ClgR is a transcriptional regulator from Mycobacterium tuberculosis. The site of interest on it comprised stretches of helix and their adjoining loops, and the binder was an antibody Fv.

Target sequence: MAALVREVVGDVLRGARMSQGRTLREVSDSARVSLGYLSEIERGRKEPSSELLSAICTALQLPLSVVLIDAGERMARQERLARATPAGRATGATIDASTKVVIAPVVSLAVA

Starting antibody: VH: QVQLQESGPGLVKPSETLSLTCTVSGFSISNNFWHWVRQAPGKGLEWLGVIYYSGYTNYNTPFTSRLTISVDTSKNQFSLKLSSVTAADTAVYYCARVYNGGLGHWGQGTLVTVSS VL: EIVLTQSPDFQSVTPKEKVTITCRASQSVYKNLHWYQQKPDQSPKLLIKHATTLLSGIPSRFSGSGSGTDFTLTINSLEAEDAATYYCQQNDNYILTFGQGTKLEIK

In silico complex, binder last:
């Protein structure tokens, strides 16, 4: 399963922060975002706006373009590794036609 | 312990290419910026350029036509090539790493003399 | 290119006195200005990051101030071991420049 873009970008940002020897608090203060919000972005649990992503990159002294290229290169490496696995042995594709769909009533959220 | 170490020839002839390697130990080269800075004898610090571990480079303007910085992540190394050297390129050459928001880690430096 | 101009170029000072070194940027660098100490035959050492933040292990007699274009490094009560050359450095636009340096000697 391919990683989500927000997960790969989060890894790039976290790796840069840790390699620079900087804490979440130091970077979040510089970027003017909450520590919790930066933590969520680094873990790939939130998608930042372009403006917030740019502010975080500025705090890390890391151009946004460099982050996107690094993320793209990481994704390309993952795609190459996936091709190197034995997935190629399934050259004669056969599709299982016995897929059934069961539609159940949507139970509205349980609010605590 | 020393964590960045410059290596390469200490004597280079005019018009040839100066070539140095910085070997990084105790830290991964990944996810960071790696700098070259030089200091002519008795002079100040002069920034040459930077490489981000993924290959992005940026060079000081006077050097854009002569300078190449490269990285080899599998060897945990980055390198400098400066072509067409003259006596003005005689200097101590430092490699440095971004740490604590500035250049927080430096190699010991290596003197390169350009002389016939 | 952002030019950093330090003042003075050289200063001979008496121990225990206060020393002030200035750095002026040709355009605003906000707080992306750092100070280094270089002793003879040694690599530069980062003292102060982001204009005002003293690094761990650096004596409290060192302080930095300023933002924008005008920055100051202050040494309160100079000690003999502080004889060195001091550099400011900016990285506001992903291109680094250093000031020309300020050499301090002890009288």
């Amino acid at each position: 399963m391919a990683a989500l873009v927000r997960e790969v970008v989060g890894d790039v940002l976290r790796g840069a922060r840790m390699s620079q020897g900087r804490t979440l608090r130091e970077v979040s203060d510089s970027a003017r975002v909450s520590l919790g919000y930066l933590s969520e972005i680094e873990r790939g649990r939130k998608e930042p706006s372009s403006e917030l992503l740019s502010a975080i990159c500025t705090a890390l002294q890391l151009p946004l373009s460099v982050v996107l290229i690094d993320a793209g290169e990481r994704m390309a490496r993952q795609e190459r590794l996936a091709r190197a696995t034995p997935a190629g042995r399934a050259t004669g594709a056969t599709i299982d036609a016995s897929t059934k769909v069961v539609i159940a009533p949507v139970v509205s959220l349980a609010v605590a | 312990q020393v964590q960045l170490q410059e290596s390469g020839p200490g004597l280079v002839k005019p018009s040839e290419t100066l070539s140095l390697t910085c070997t990084v130990s105790g830290f991964s080269i990944s996810n960071n910026f790696w700098h070259w800075v030089r200091q002519a004898p008795g002079k100040g610090l002069e920034w040459l350029g930077v490489i981000y571990y993924s290959g992005y480079t940026n060079y000081n303007t006077p050097f854009t036509s002569r300078l190449t910085i490269s990285v080899d992540t599998s060897k945990n190394q980055f390198s400098l090539k400066l072509s067409s050297v003259t006596a003005a390129d005689t200097a101590v050459y430092y490699c440095a790493r971004v740490y604590n928001g500035g250049l927080g880690h430096w190699g010991q430096g290596t003197l390169v003399t350009v002389s016939s | 290119e952002i030019v950093l101009t330090q003042s003075p170029d050289f200063q001979s000072v008496t121990p225990k006195e206060k020393v002030t070194i200035t750095c002026r940027a040709s355009q605003s660098v906000y707080k992306n200005l750092h100070w280094y100490q270089q002793k003879p035959d040694q690599s530069p050492k980062l003292l102060i990051k982001h204009a005002t933040t003293l690094l761990s292990g650096i004596p409290s007699r060192f302080s930095g101030s300023g933002s924008g274009t005008d920055f100051t490094l202050t040494i309160n009560s100079l000690e003999a071991e502080d004889a060195a050359t001091y550099y400011c450095q900016q990285n506001d636009n992903y291109i680094l420049t250093f000031g020309q340096g300020t050499k301090l000697e002890i009288k």

Numbering runs sequentially along each chain, and residues without a heavy-chain or light-chain label belong to the target. All structures and binding effects were computed, and none was tested experimentally. Each candidate was built on the best design so far, the parent sequence.

## Light-chain Ile95Pro

The first replacement put proline in CDR-L3, where isoleucine had no stable target contact. The predicted result was a loss in binding. Proline made no contact either, while light-chain Asn91 lost its hydrogen bond to Gln61 and light-chain Tyr94 left Pro63, perhaps because the loop was reshaped.

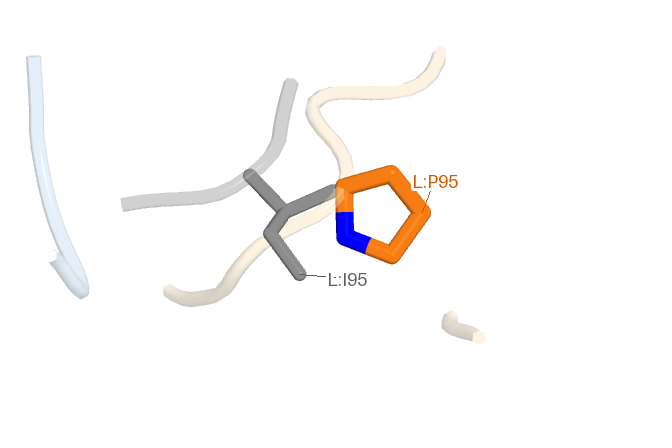
Light-chain Ile95Pro is overlaid on the new pose, old side chain gray and new orange, with no target residue (otherwise blue) close enough to draw. Throughout, dashed lines are the polar contacts of just the one model drawn; some don't hold up in repeat predictions, and the text doesn't count them.

## Heavy-chain Tyr56Val and light-chain Tyr94Val

The heavy-chain tyrosine rested on Val66, the light-chain one on Gln61 and Pro63. Together, the replacements weakened the modeled association. The heavy-chain valine kept Val66, the light-chain valine only grazed Pro63, and the antibody shifted. Neither replacement could be blamed individually.

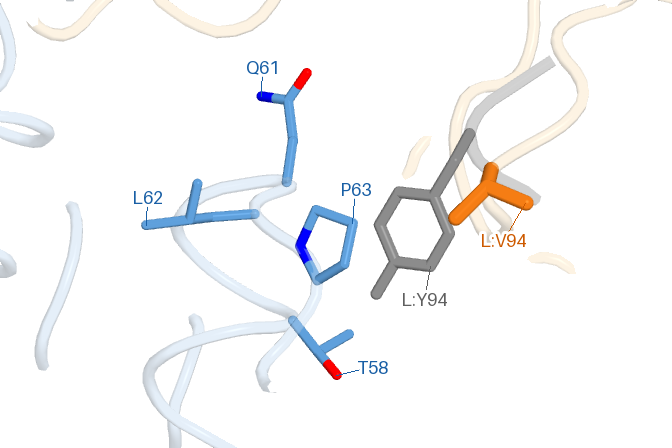
Light-chain Tyr94Val appears with target Thr58, Gln61, Leu62 and Pro63.

## Heavy-chain Arg97Leu

This CDR-H3 arginine hydrogen-bonded to both the backbone and side chain of Ser19. The prediction for leucine was an impairment. It made no lasting contact and the pose moved, plausibly because a hydrocarbon side chain cannot donate those bonds.

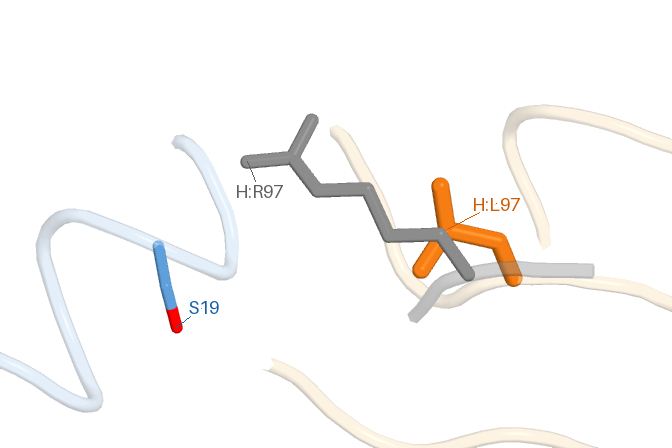
Heavy-chain Arg97Leu appears beside target Ser19.

## Heavy-chain Ser54Thr and light-chain Ile95Pro

The CDR-H2 serine brushed Glu73, while the isoleucine had no regular partner. This candidate won slightly on predicted binding and became the parent sequence. Threonine lay against Asp70, and proline stayed out of contact. Since proline alone had hurt, threonine's extra methyl group probably supplied the gain.

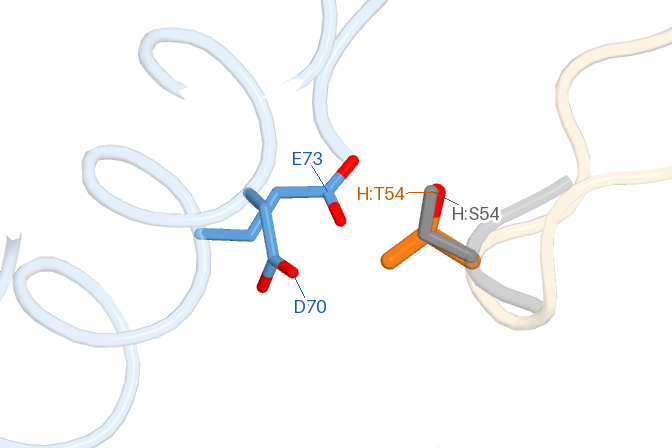
Heavy-chain Ser54Thr is overlaid on the new pose with target Asp70 and Glu73.

## Heavy-chain Phe33Tyr

In CDR-H1, phenylalanine leaned on Leu62. With tyrosine, the antibody fell far short of the parent sequence in modeled binding. The new residue touched Gln20 and Leu62 and hydrogen-bonded to the Leu60 backbone, but the pose shifted and its neighbors lost bonds to Arg74 and Ser19. Accommodating the hydroxyl may have displaced the loop.

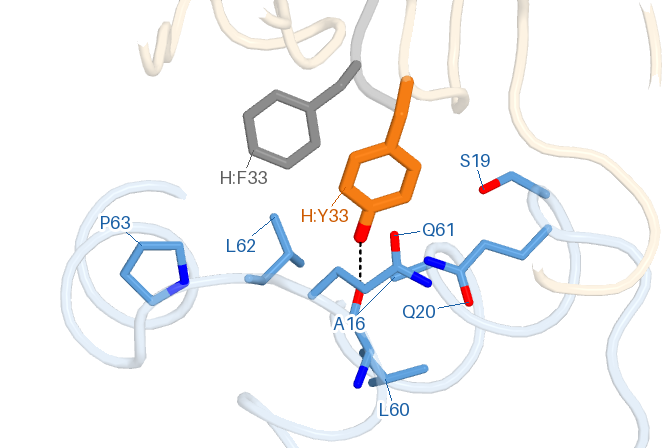
Heavy-chain Phe33Tyr appears among target residues including Gln20, Leu60 and Leu62.

## Heavy-chain Asn58Ser

This CDR-H2 asparagine had no persistent target contact. With serine, computed binding was essentially unaffected, and the parent sequence stayed. Serine found no partner either, suggesting that the position contributed little.

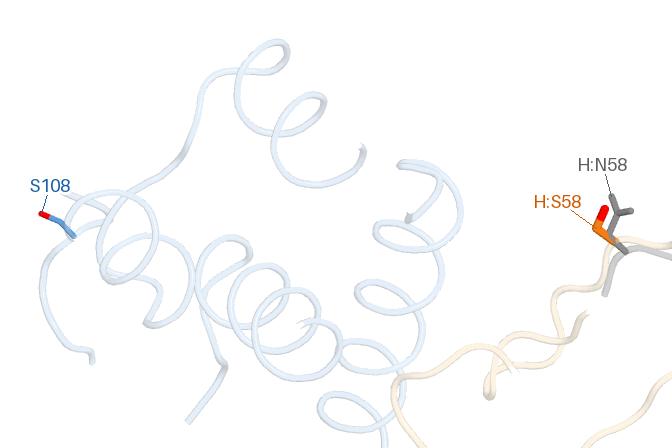
Heavy-chain Asn58Ser is shown near target Ser108.

## Heavy-chain Asn31Met

This CDR-H1 asparagine sat against Gly15 and hydrogen-bonded to Arg74. Methionine brought a large predicted loss. It kept Gly15 and bonded to Ser19 through its backbone, but the antibody moved and heavy-chain Asn32 lost its hold on Ser19. The polar link to Arg74, now missing, had probably helped anchor the loop.

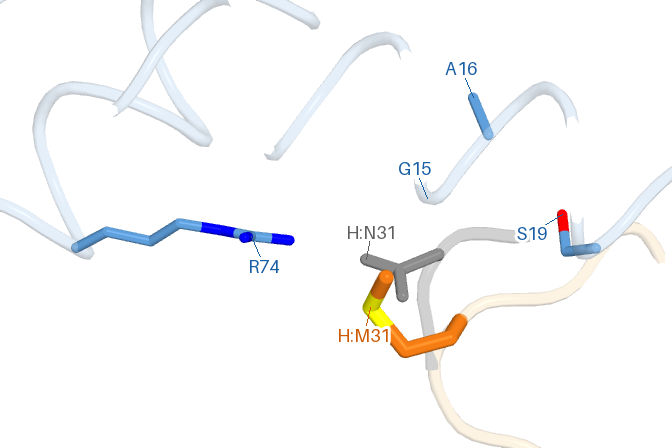
Heavy-chain Asn31Met appears with target Gly15, Ala16, Ser19 and Arg74.

## Heavy-chain Asn32Tyr

The adjacent asparagine nestled against Ser19, hydrogen-bonding to its backbone and side chain. Tyrosine weakened the predicted association. It reached Ala16 and Leu62 and bonded to Gln20 and the backbones of Leu60 and Gln61. Yet its Ser19 bonds vanished, as did the bond from heavy-chain Asn31 to Arg74, and the new contacts apparently could not compensate.

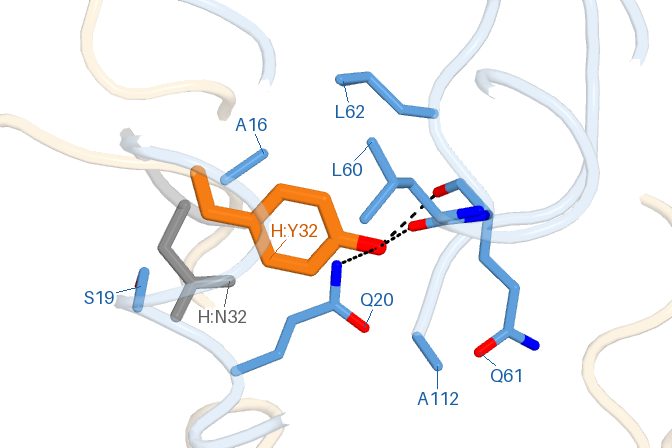
Heavy-chain Asn32Tyr appears among target residues including Ala16, Ser19, Gln20 and Leu62.

## Heavy-chain Asn32Thr

The same asparagine, with its two bonds to Ser19, next became threonine. The modeled verdict was an impairment. Threonine still touched Ser19 but formed neither bond, suggesting that the amide's reach and geometry mattered more than polarity alone.

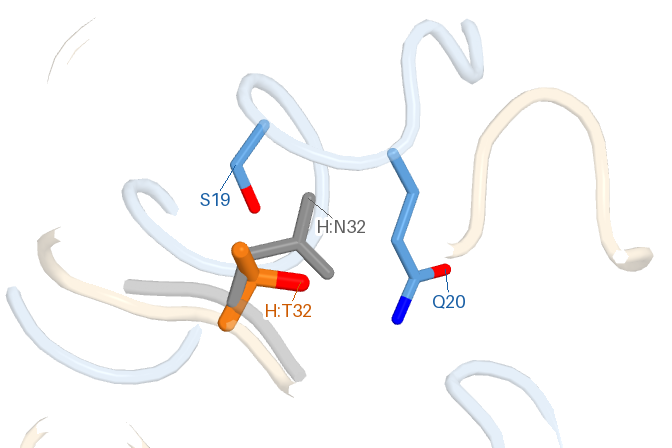
Heavy-chain Asn32Thr is shown with target Ser19 and Gln20.

## Heavy-chain Tyr99Val

This CDR-H3 tyrosine lay across Gln20 and Gly21. Against the parent sequence, valine lost heavily on predicted binding. It held no contact, and the antibody adopted a different pose. Glycine leaves backbone exposed for a flat ring to cover, which short, branched valine probably could not do.

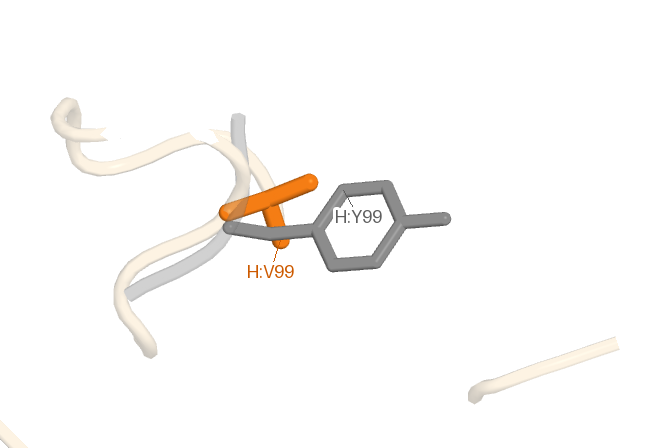
Heavy-chain Tyr99Val is overlaid on the new pose, with no target residue near enough to draw.

## Light-chain Pro95Val

The proline carried forward in CDR-L3 had no stable target contact. The valine candidate outperformed the parent sequence in modeled binding and took its place. Valine made no contact itself, but light-chain Tyr94 regained Pro63, so releasing proline's backbone constraint may have helped indirectly.

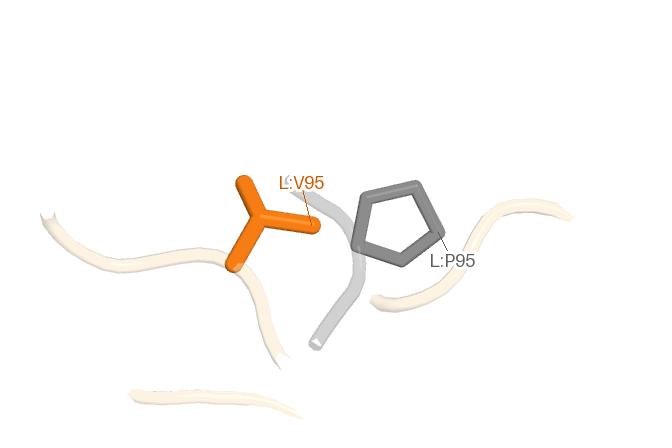
Light-chain Pro95Val is overlaid on the new pose, with no target residue in drawing range.

## Heavy-chain Thr54Ser

This replacement restored serine where threonine pressed against Asp70. Predicted binding suffered. Serine merely skimmed Glu73, and heavy-chain Tyr52 also lost its packing against Asp70. This isolated change supported the idea that threonine's methyl group tightened the local fit.

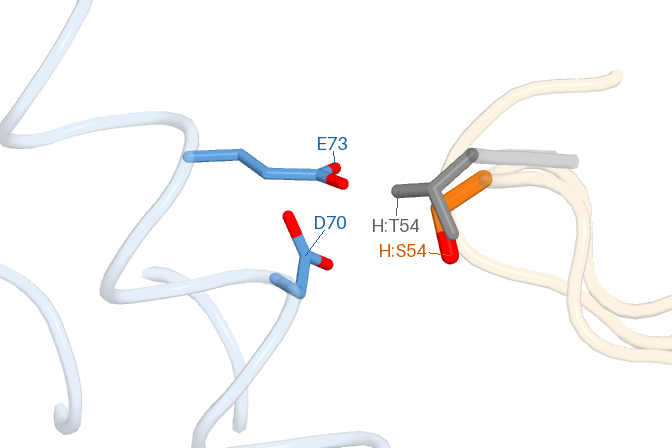
Heavy-chain Thr54Ser appears with target Asp70 and Glu73.

## Light-chain Asn32His

In CDR-L1, asparagine made only glancing contact with Gln61. The computed result for histidine was parity with the parent sequence, which was retained. Histidine just grazed Thr58, apparently trading one marginal contact for another.

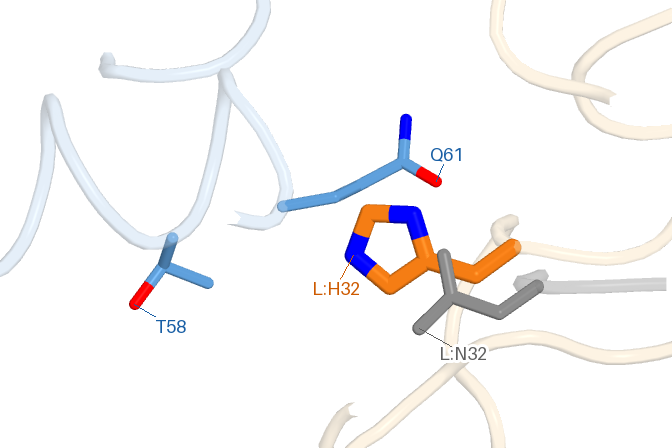
Light-chain Asn32His is shown with target Thr58 and Gln61.

## Light-chain Tyr94Val

This tyrosine, resting on Pro63, was now replaced on its own. Valine strengthened the predicted association and was carried forward. It also rested on Pro63, so the contacts did not explain the gain. Its earlier loss may have reflected the accompanying heavy-chain Tyr56Val or the different parent sequence.

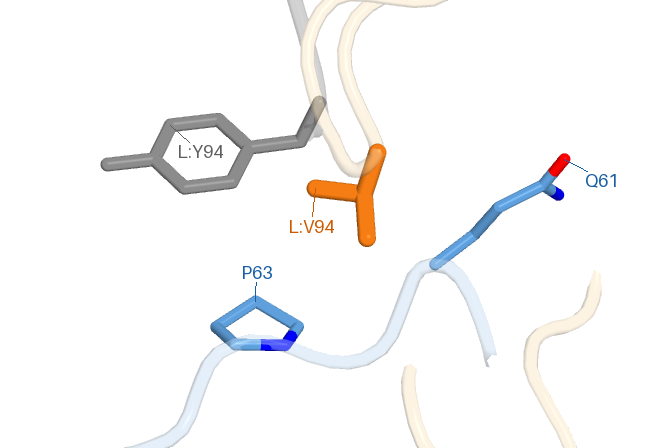
Light-chain Tyr94Val appears beside target Gln61 and Pro63.

## Heavy-chain Leu103Phe

This CDR-H3 leucine had no sustained contact with the target. The prediction for phenylalanine was a severe impairment. It had no contact either, but heavy-chain Phe33 and light-chain Val94 both lost Pro63. The larger ring may have disturbed packing within the antibody.

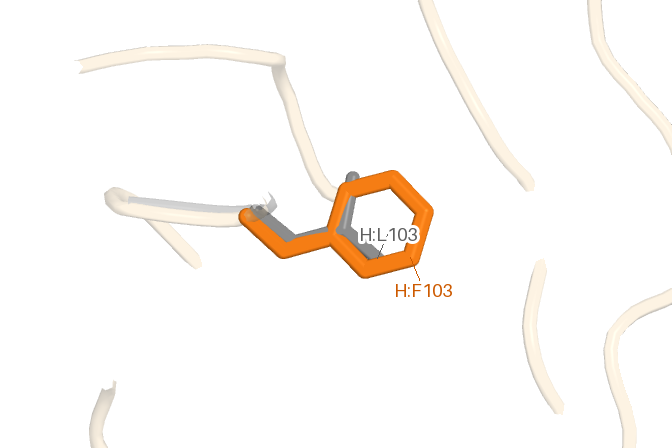
Heavy-chain Leu103Phe is shown with no target residue close enough to include.

## Heavy-chain Tyr99Phe

Here the tyrosine covering Gln20 and Gly21 had its hydroxyl removed. The candidate roughly tied on modeled binding and was not adopted. Phenylalanine kept both contacts, which, alongside the valine result, pointed to the ring as the useful feature.

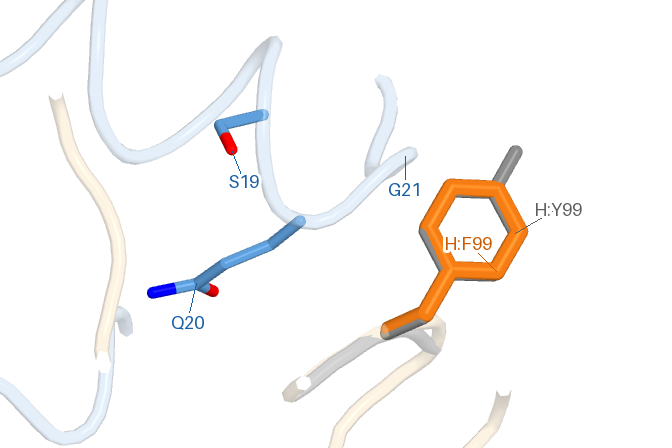
Heavy-chain Tyr99Phe appears with target Ser19, Gln20 and Gly21.

## Heavy-chain Ser28Asn

This CDR-H1 serine had no consistent target partner. With asparagine, the antibody about matched the parent sequence in predicted binding, and serine stayed. Asparagine also lacked a partner, and new contacts from nearby residues to Val106 seemed to bring no net benefit.

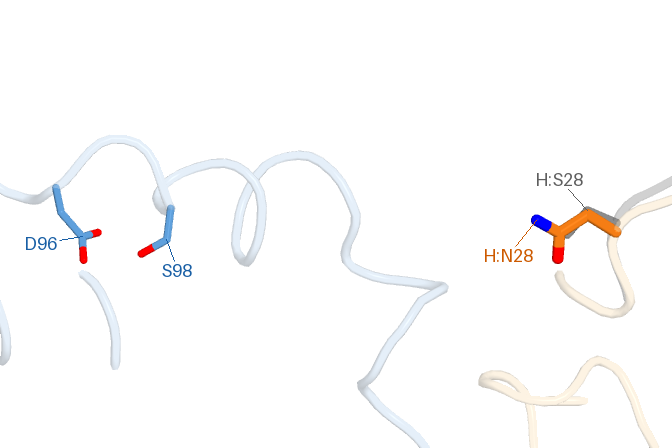
Heavy-chain Ser28Asn is shown near target Asp96 and Ser98.

## Heavy-chain Phe33Ser

In this parent sequence, phenylalanine covered both Leu62 and Pro63. With serine, computed binding suffered. The small polar residue held neither, the pose slid, and its neighbors lost bonds to Arg74 and Ser19. Taken with the tyrosine result, this suggested that the patch preferred a large, fully nonpolar side chain.

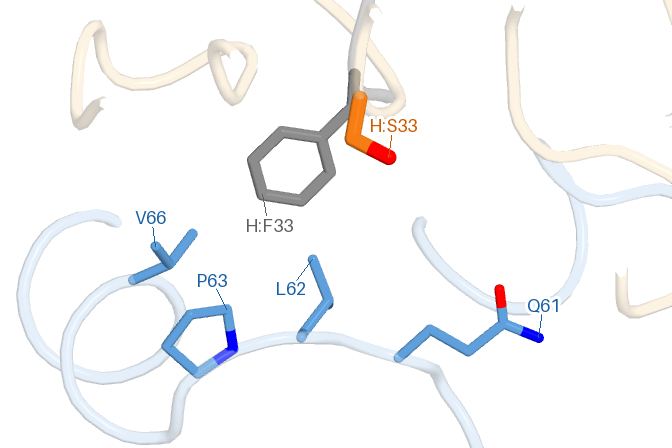
Heavy-chain Phe33Ser appears with target Gln61, Leu62, Pro63 and Val66.

## The resulting design

The best design carried heavy-chain Ser54Thr, light-chain Tyr94Val and light-chain Ile95Val, the last reached by way of proline. Its predicted binding was far better than the starting antibody's, and its interface was modeled with confidence.

Final antibody: VH: QVQLQESGPGLVKPSETLSLTCTVSGFSISNNFWHWVRQAPGKGLEWLGVIYYTGYTNYNTPFTSRLTISVDTSKNQFSLKLSSVTAADTAVYYCARVYNGGLGHWGQGTLVTVSS VL: EIVLTQSPDFQSVTPKEKVTITCRASQSVYKNLHWYQQKPDQSPKLLIKHATTLLSGIPSRFSGSGSGTDFTLTINSLEAEDAATYYCQQNDNVVLTFGQGTKLEIK

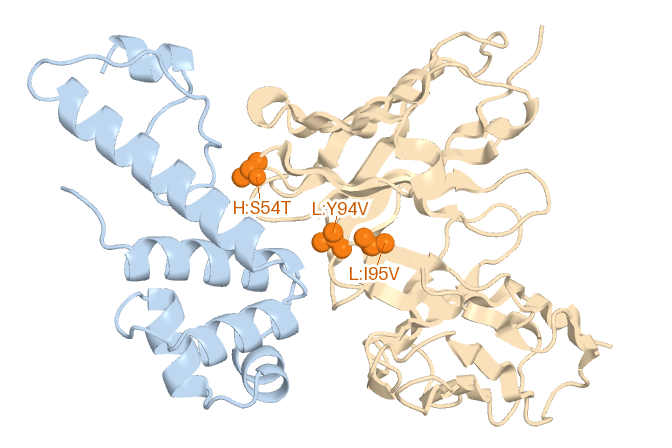
The whole final complex shows the target in pale blue and the antibody in pale orange, with side chains that differ from the start as orange spheres.

Around Ser19 and Arg74, the predictions favored precisely placed hydrogen bonds from heavy-chain Asn31, Asn32 and Arg97. Over Gln20 and Gly21 they favored an aromatic ring at heavy-chain position 99, with or without a hydroxyl. Target Asp70 was held by hydrogen bonds from heavy-chain Tyr52 and Tyr53, with threonine preferred to serine at heavy-chain position 54. The nonpolar patch of Leu62, Pro63 and Val66 suited heavy-chain Phe33 and Tyr56 and the compact light-chain Val94. Light-chain Lys49 added a salt bridge to Glu26 and light-chain His50 a hydrogen bond to Gln61, though neither was varied.

Behind the interface, the predictions favored valine over proline at light-chain position 95 and leucine over phenylalanine at heavy-chain position 103. They disfavored shrinking the rings at heavy-chain positions 33 and 99, adding a hydroxyl to heavy-chain Phe33, and trading the established bonds to Ser19 and Arg74 for new contacts elsewhere.